Engineer: The target is the NlpC/P60 domain of the probable endopeptidase p60 from Listeria grayi: SASFSALYAEAKKHLGKPYTWGARGPSTFDCSGFTSYVFNQVGLSLSGNSATQYANSTKISESQAQPGDLVFFNYGSGIAHVGIYIGGGQMIDAQDNGVSIDNIHGNGWGQYLVGFGRV

The starting binder is an antibody Fv: VH: QVQLVQSGAEVKKPGASVKVSCKASGYIFEIYGINWMRQAPGQGLEWMGWINALLDKSTYADKFQGRVTFTLDTSISTAYMELSRLRSDDTAVYYCARIEDPESRPSEDGAIWGQGTLVTVSS VL: DVVMTQSPLSLPVTLGQPASISCRSSQSLVYFSGNNRLHWYLQKPGQSPQLLIYLVSYRYSGVPDRFSGSGSGTDFTLKISRVEAEDVGVYYCMQQLPGRLTFGQGTKLEIK

The predicted pose of the binder on its target:
């Protein structure tokens, strides 16, 4: 849709920017800082850490997930990672190697995927 | 305010089972894992395992595998730990805890422990 | 299983003097974020454990600045610059890699 197109264009501006714990952009990001910044830049309200973003989103099944939905990971203790789903089993997210495009079911992620959220 | 309130002390005979409850309040119960620990008199903390509703998964420390079962009742925000075939060396204080993932700066409720439940196993 | 090894296990300290506790892990405690997932807890007599330091060096809310943490790789240290009577208890390091927790054996701090 037009709204995903704008969201993804904004997200792509930040590819390669470094990950910094606690950072909310625009120079560096943590996972929820990235999603918040990108959404807010296109006029969509999204705030809080990854657990707050999970709690405040409409829960969406993987089969119904659309590009622009948030995708969430729980490492056991609670929601620990969030990205922007871009379709095709991929997300754009901030992690150790900076803002990058990652496979949501790949090694390291798939066992912790807990769902999708629509803002 | 986040709280974990555990069931009261229990006295059991060897060979019996015990089920300790841990009632949570002040947060969305199912999105955080619940860890179980125990501490025998004069000894250190020992992790028994955890249960997580969203992952639909429990992990048990090897020492307890086959004797301990974790369950949840999300409708009343309560976690349970059941330990079977009790022995005298299972005498301990049992704790539940919600420990936030450190991806974000912990809140004032970043690590919340229950008050502990003394289980005494004696003949 | 990740093994956490503390030393010393018993630490008698004169009031007002510094104290130092070592913790070693059997493997790296880094997962995706670049941070070492190593925390320090204090269990005061008769109480549940309470968080002191998270991610190696960050003081939890309400923890006095005389407590500090450091370390990298598999070696970590908790320091108390001036021990006070209220610091008596058992100190634990704890690792929090995804899906599991492991405590060190504990270090009992006492006033001599």
């Amino acid at each position: 849709s037009a709204s995903f197109s704008a969201l993804y264009a904004e997200a792509k501006k930040h590819l390669g920017k470094p990950y910094t714990w606690g950072a909310r952009g625009p120079s560096t990001f943590d996972c929820s800082g990235f999603t918040s910044y990108v959404f807010n830049q296109v006029g969509l309200s999204l705030s809080g850490n990854s657990a707050t973003q999970y709690a405040n989103s409409t829960k969406i099944s993987e089969s119904q997930a659309q590009p622009g939905d948030l995708v969430f990971f729980n490492y056991g203790s609670g929601i620990a990672h969030v990205g922007i789903y871009i379709g095709g089993g991929q997300m754009i997210d901030a992690q150790d190697n900076g803002v990058s495009i990652d496979n949501i079911h790949g090694n390291g992620w798939g066992q912790y995927l807990v769902g999708f959220g629509r803002v | 305010q986040v709280q974990l309130v555990q069931s009261g002390a229990e006295v059991k005979k060897p060979g019996a089972s015990v089920k300790v409850s841990c009632k949570a309040s002040g947060y969305i119960f199912e999105i955080y894992g619940i860890n179980w620990m125990r501490q025998a008199p004069g000894q250190g903390l020992e992790w028994m395992g955890w249960i997580n509703a969203l992952l639909d998964k429990s992990t048990y420390a090897d020492k307890f595998q086959g004797r301990v079962t974790f369950t949840l009742d999300t409708s009343i925000s309560t976690a349970y730990m059941e330990l079977s075939r009790l022995r005298s060396d299972d005498t301990a204080v049992y704790y539940c805890a919600r420990i936030e993932d450190p991806e974000s700066r912990p809140s004032e409720d970043g690590a919340i422990w229950g008050q502990g439940t003394l289980v005494t196993v004696s003949s | 299983d990740v093994v956490m090894t503390q030393s010393p296990l018993s630490l008698p300290v004169t009031l007002g003097q510094p104290a130092s506790i070592s913790c070693r892990s059997s493997q790296s405690l880094v997962y995706f974020s670049g941070n070492n997932r190593l925390h320090w807890y204090l269990q005061k007599p008769g109480q549940s454990p309470q968080l002191l330091i998270y991610l190696v060096s960050y003081r939890y809310s309400g923890v006095p600045d005389r407590f500090s943490g450091s370390g990298s790789g598999t070696d970590f240290t908790l320091k108390i610059s001036r021990v006070e009577a209220e610091d008596v208890g058992v100190y634990y390091c704890m690792q929090q890699l995804p899906g599991r927790l492991t405590f060190g054996q504990g270090t009992k701090l006492e006033i001599k």

Where does it sit?

Analyst: Every structure and outcome here is computed, and none is confirmed by experiment. Numbering is sequential along each chain; H: and L: mark the heavy and light chains, and target residues have no prefix.

The site is largely loops. The target's N74 to S77 stretch hydrogen bonds with H:I31, H:G33, H:N52, H:I99, L:Q96 and L:G99, often through backbone atoms. Y75 and Y112 meet CDR-L1 and CDR-L3, W21 meets CDR-H3 and CDR-L2, and the helix bearing Y54 and A55 lies against the heavy chain.

Engineer: In CDR-L1, L:Y31 rests against Y75 and Y112 and hydrogen bonds to the G108 backbone. What is the consequence of L:Y31F?

Analyst: Greatly reduced predicted binding. The variant cannot be placed reliably on the target. Phenylalanine keeps the ring but lacks the hydroxyl, so the bond to G108 may help hold the starting pose.

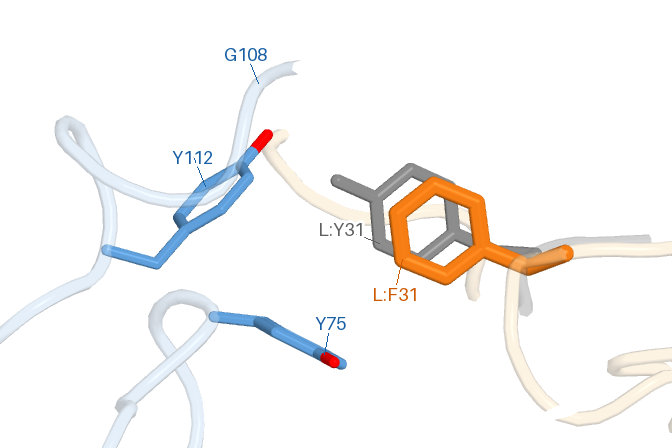
L:Y31F with Y75, G108 and Y112, showing the old side chain in gray, the new one in orange and target residues in blue. Only one of the repeated predictions is pictured each time, with dashes for its possible hydrogen bonds; the text counts only contacts that most of the models share.

Engineer: H:S104 in CDR-H3 touches N49. What would you expect H:S104Y to do to binding strength?

Analyst: Probably nothing. The tyrosine reaches A51 as well as N49, but H:I31 loses Y54 and L:F32 loses G108. The gains and losses may cancel, and the mutation is not kept.

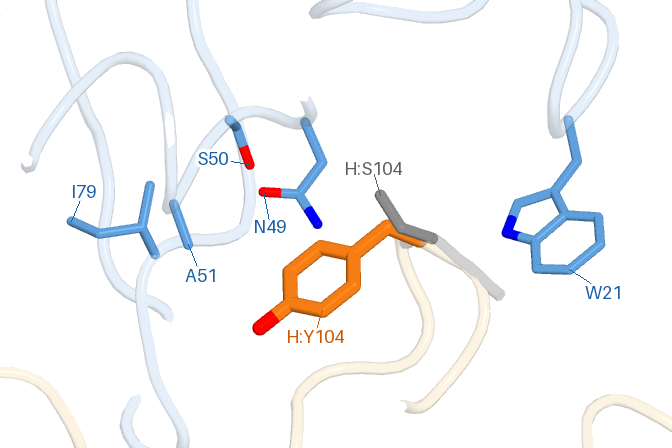
H:S104Y with target residues W21, N49, S50, A51 and I79.

Engineer: H:Y32 in CDR-H1 only grazes A51 and G76 to G78. Tell me what H:Y32F does to affinity.

Analyst: It leaves predicted affinity about unchanged. The phenylalanine still brushes S77 and G78, which suggests that the hydroxyl contributes little here. The starting design remains the current lead.

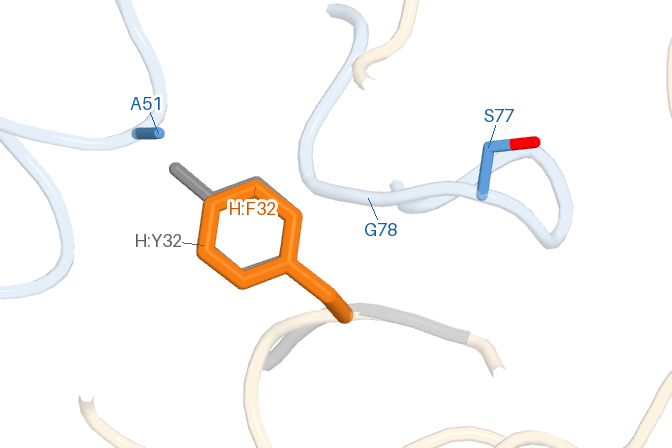
H:Y32F with target residues A51, S77 and G78.

Engineer: H:I28 in CDR-H1 contacts A55. In CDR-H3, the H:I99 backbone bonds to S77 and H:R105 lies against W21. Is a variant with H:I28T, H:I99R and H:R105E worse than the current lead?

Analyst: Yes, it is predicted to be far worse, with no dependable pose. Two hydrophobic side chains become polar or charged and another reverses its charge, but their effects cannot be separated.

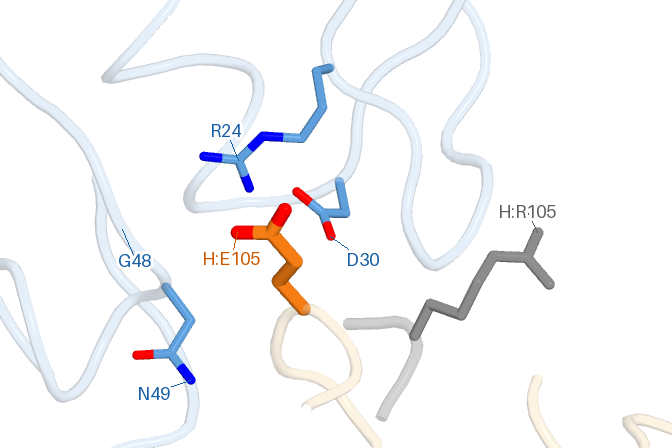
H:R105E with target residues R24, D30, G48 and N49, the old binder overlaid on the new pose.

Engineer: L:Y58 in CDR-L2 leans on W21. Does L:Y58N disrupt association?

Analyst: No, modelled association is essentially unaffected, and the mutation is set aside. The smaller asparagine hardly reaches W21, but L:N35 now meets that ring, perhaps making up for the tyrosine.

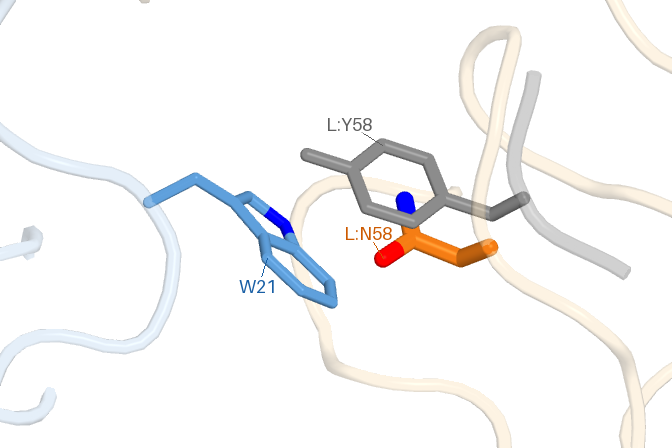
L:Y58N with target residue W21.

Engineer: H:P102 makes a backbone hydrogen bond to W21, H:R105 touches the same residue, and L:Y31 engages Y75, Y112 and G108. Would H:P102F, H:R105E and L:Y31H together hurt binding?

Analyst: Yes, they are predicted to hurt. H:F102 keeps the backbone bond, H:E105 trades W21 for a backbone bond to N49, and L:H31 retains only Y75. CDR-H1 also loses hydrogen bonds to N74 and G76. A looser hold on that stretch may be the cost, though no single mutation can be blamed.

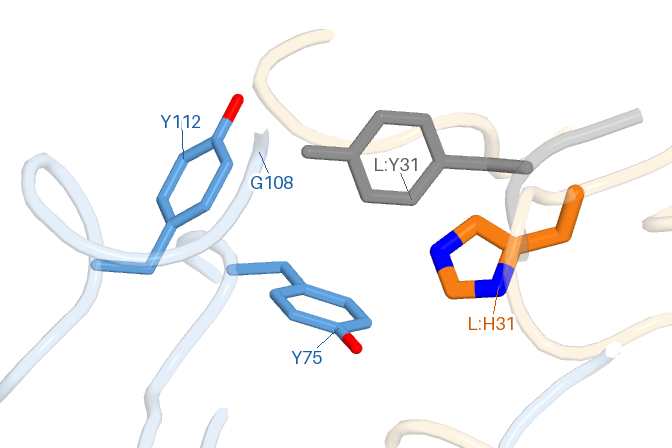
L:Y31H with target residues Y75, G108 and Y112.

Engineer: The H:I99 backbone and L:Q96 in CDR-L3 both bond to S77, while H:D101 sits against A80. What follows from H:I99Y, H:D101W and L:Q96T?

Analyst: Sharply reduced predicted binding, without a trustworthy pose. The large aromatics might crowd the target loop, and threonine might be too short to reach S77, but neither idea is tested alone.

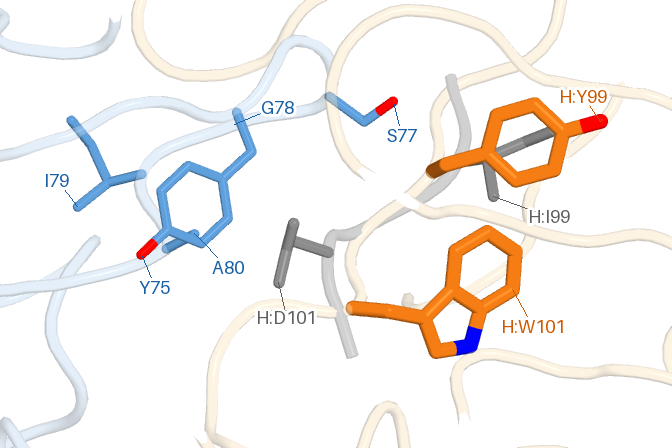
H:D101W and H:I99Y with target residues Y75, S77, G78, I79 and A80.

Engineer: H:I31 packs against Y54, and its backbone bonds to N74. What do you expect from H:I31S?

Analyst: Probably weaker binding. Serine only skims N74 and G78, and the nearby H:G33 and H:N52 lose hydrogen bonds to the target loop's backbone. H:E103 also comes close to the like-charged D30. The isoleucine's nonpolar bulk may help position its neighbours in this pose.

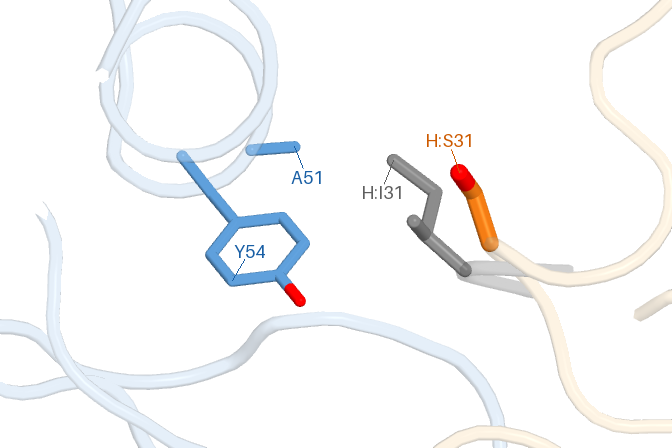
H:I31S with target residues A51 and Y54.

Engineer: L:N35 in CDR-L1 just brushes W21, H:I31 engages Y54 and N74, and H:I99 bonds to S77. What do H:I31L, H:I99V and L:N35R do to affinity?

Analyst: They probably lower it, though the prediction is uncertain. Both conservative heavy-chain mutations preserve their contacts, and L:R35 settles against W21. However, L:Y31 and L:F32 lose their hold on G108, so a disturbed CDR-L1 may be responsible.

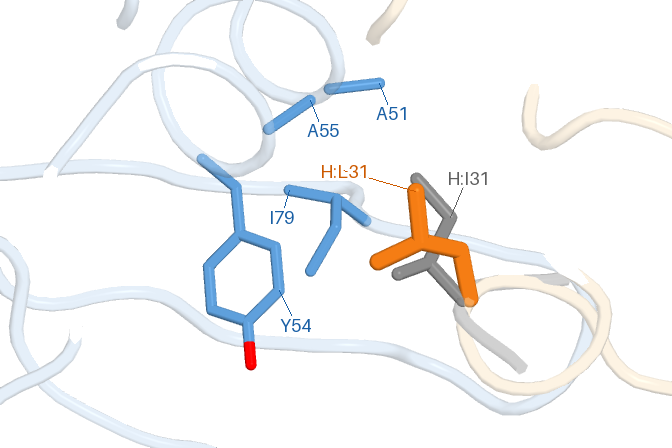
H:I31L with target residues A51, Y54, A55 and I79.

Engineer: H:R105 lies against W21. Is H:R105Y worse at binding than the current lead?

Analyst: No, it is computed to be about equivalent and is not kept. Tyrosine maintains the W21 contact and adds a backbone bond to N49, while H:G33 and H:N52 lose contacts with G76. The positive charge appears dispensable.

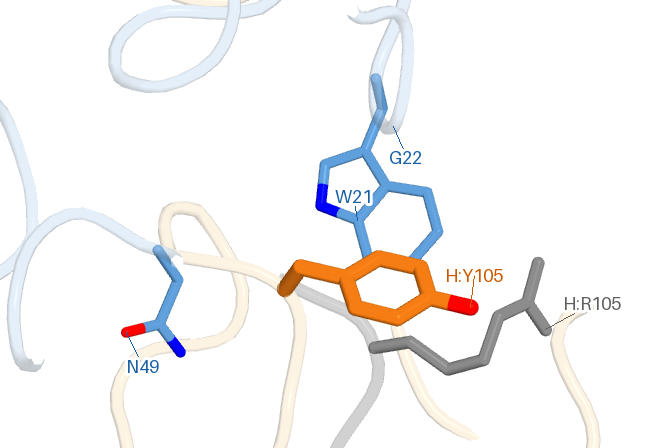
H:R105Y with target residues W21, G22 and N49.

Engineer: H:D101 sits against A80. Does H:D101S disrupt association?

Analyst: Yes, it is predicted to weaken it. Serine still touches A80, so that contact does not explain the result. Contacts with G76 are lost, and L:Y31 comes off Y75. Aspartate may help shape CDR-H3 in a way that seats the other loops.

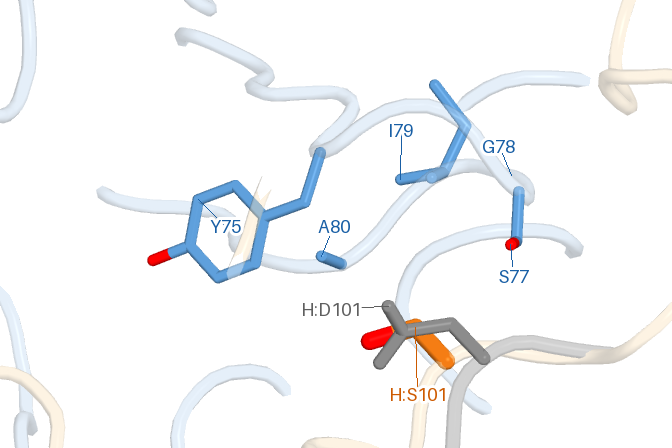
H:D101S with target residues Y75, S77, G78, I79 and A80.

Engineer: L:N35 has only its glancing contact with W21. Would L:N35R alone hurt?

Analyst: Yes, it is predicted to, with some doubt. Arginine again lies against W21, but L:F32 loses its backbone bond with D96 and L:S33 leaves Y19. Both variants with this arginine shed other CDR-L1 contacts, suggesting that the loop accommodates it poorly. The starting design is still the current lead.

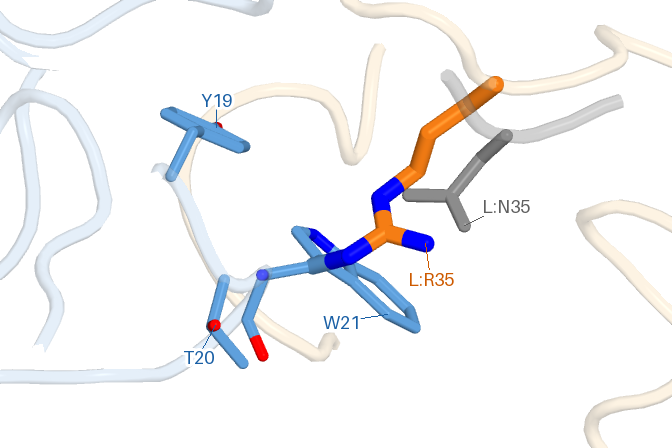
L:N35R with target residues Y19, T20 and W21.

Engineer: H:R105 touches W21, H:P106 has no consistent contact, and L:Y31 engages Y75, Y112 and G108. What is the consequence of H:R105N, H:P106W and L:Y31F?

Analyst: Enhanced predicted binding, and this variant becomes the current lead. The pose shifts: H:I31 leaves Y54 and N74 and meets A51, H:G33 loses its bond with G76, and H:W50 gains S77 and G78. L:F31 keeps Y75 and Y112, while H:N105 and H:W106 only graze W21.

L:Y31F alone is predicted to be very damaging, so context matters. The shifted pose may no longer need the hydroxyl bond to G108, but the contacts do not reveal which mutation drives the gain.

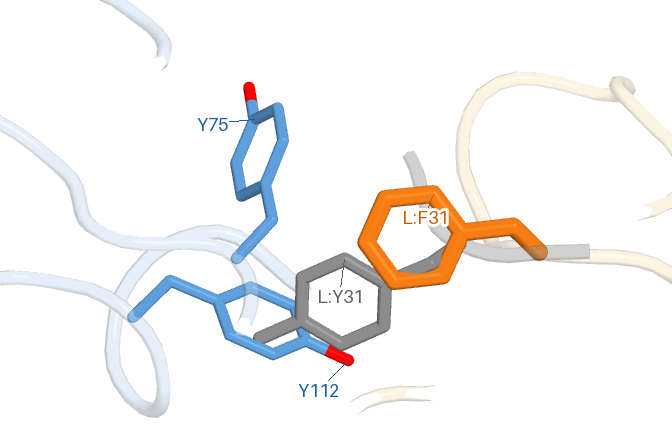
L:Y31F with target residues Y75 and Y112, the old binder overlaid on the new pose.

Engineer: L:P98 in CDR-L3 contacts Y75 and Y112. What would you expect L:P98M to do to binding?

Analyst: Probably strengthen it slightly, and it joins the current lead. Methionine keeps only Y112, and H:E103 is no longer near the like-charged D96. A flexible nonpolar side chain may fit the ring better, or the reduced repulsion may help.

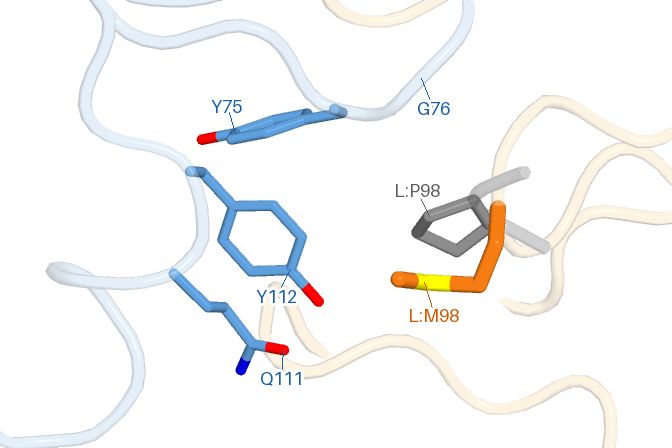
L:P98M with target residues Y75, G76, Q111 and Y112.

Engineer: H:S58 in CDR-H2 and H:S107 in CDR-H3 make no lasting contact, and L:S33 scarcely reaches D96. Tell me what H:S58T, H:S107D and L:S33N do to affinity.

Analyst: They raise predicted affinity, and all three are carried forward. L:N33 rests against D96 and hydrogen bonds to it, L:N35 bonds to it too, and H:D107 meets N49. H:T58 stays out of contact. Amide donors suit a carboxylate, so the D96 bonds plausibly outweigh the return of H:E103 to its vicinity, although no mutation is isolated.

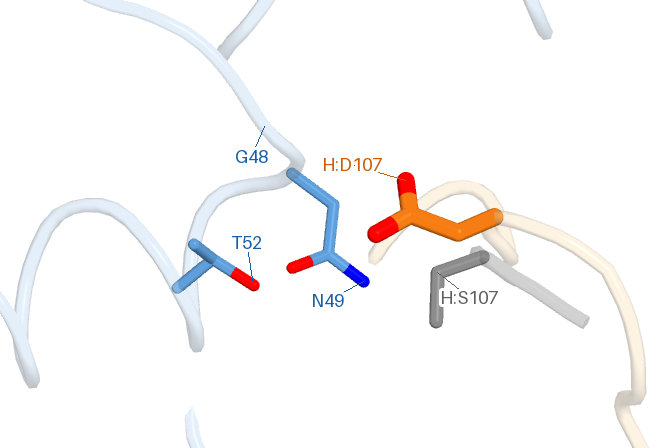
H:S107D with target residues G48, N49 and T52.

Engineer: In the current lead, H:N105 touches D30, H:D107 touches N49, and L:F31 lies against Y75 and Y112. Is a variant with H:N105E, H:D107S and L:F31H worse?

Analyst: No, it is modelled as about equivalent, so the current lead stands. H:E105 spreads across D30, S32, N49 and S50, hydrogen bonding to both serines. H:S107 bonds to N49, and L:H31 keeps both tyrosines. However, the bonds from H:P102 to W21 and from L:N35 to D96 disappear. Those losses, and an acid beside D30, may offset the additions.

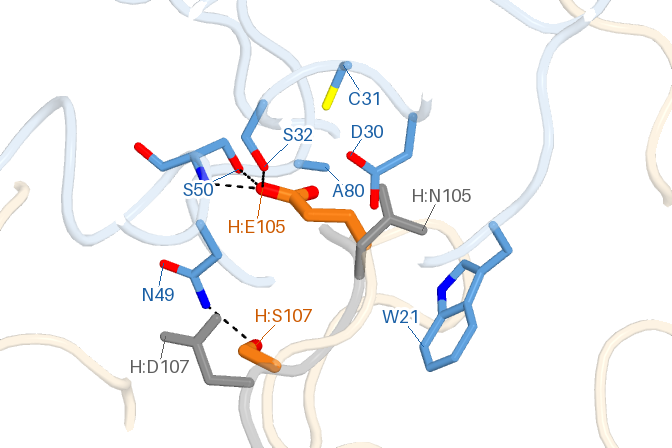
H:N105E and H:D107S with target residues including W21, D30, S32, N49 and S50.

Engineer: H:I31 now contacts A51 and A55, the H:P102 backbone bonds to W21, and H:N105 touches D30. Do H:I31Y, H:P102L and H:N105I disrupt association?

Analyst: Yes, predicted association is weaker. H:Y31 contacts T52 and A55 and bonds to N56, and H:I105 moves onto W21. Meanwhile H:L102 loses the backbone bond and H:W106 comes off W21. The rearrangement around that tryptophan may be costly, though the larger ring at H:31 could also contribute.

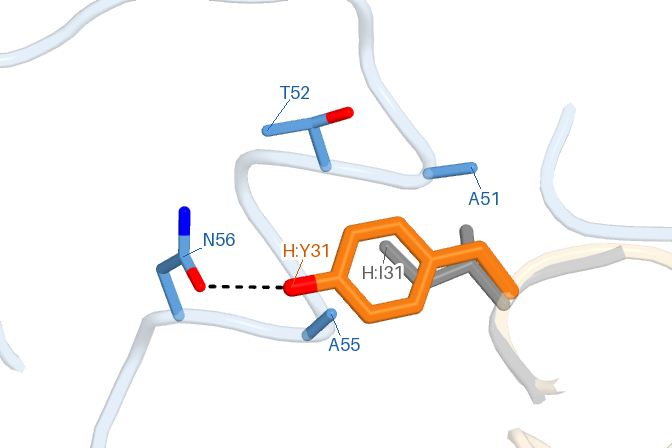
H:I31Y with target residues A51, T52, A55 and N56.

Engineer: Which design is best overall?

Analyst: The one carrying H:S58T, H:R105N, H:P106W, H:S107D, L:Y31F, L:S33N and L:P98M. It is predicted to bind far better than the start, with a confidently modelled interface.

Its sequence is: VH: QVQLVQSGAEVKKPGASVKVSCKASGYIFEIYGINWMRQAPGQGLEWMGWINALLDKTTYADKFQGRVTFTLDTSISTAYMELSRLRSDDTAVYYCARIEDPESNWDEDGAIWGQGTLVTVSS VL: DVVMTQSPLSLPVTLGQPASISCRSSQSLVFFNGNNRLHWYLQKPGQSPQLLIYLVSYRYSGVPDRFSGSGSGTDFTLKISRVEAEDVGVYYCMQQLMGRLTFGQGTKLEIK

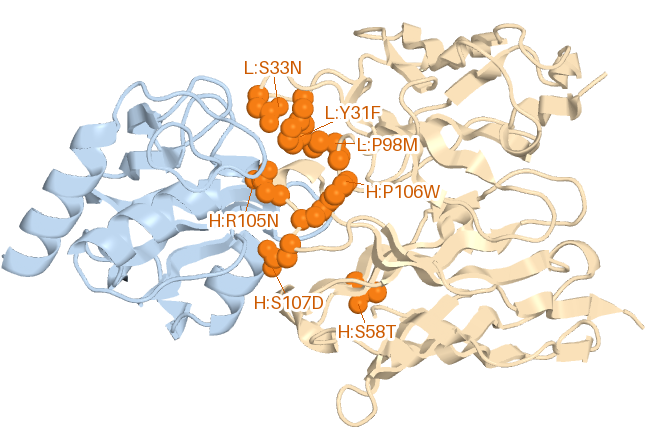
The final complex, with the target in pale blue, the binder in pale orange and side chains that differ from the start as orange spheres.

Engineer: What does this target want from a binder?

Analyst: The predictions favor aromatic or nonpolar side chains around Y75, W109 and Y112, supplied by L:F31, L:F32 and L:M98. They favor neutral hydrogen-bonding groups at the polar spots, with L:N33 and L:N35 facing D96 and L:Q96 facing S77. On the heavy chain, aliphatic H:I31 and H:L54 cover the helix from A51 to A55, while H:W50 and H:L55 lie around G78. In CDR-H3, H:D101 meets Y75 and A80, H:P102 and H:W106 hold W21, and H:D107 reaches N49. Several of these residues arrive in groups, so their individual worth is uncertain.

The predictions disfavor serine at H:31 or H:101 and probably arginine at L:35, and both combinations with a large residue at H:99 fare very badly. Extra contacts from H:104 or H:105 bring no clear gain where others are lost. Finally, removing the L:31 hydroxyl is strongly disfavored in the starting design yet tolerated in the shifted pose, so each mutation is best judged in the design that will carry it.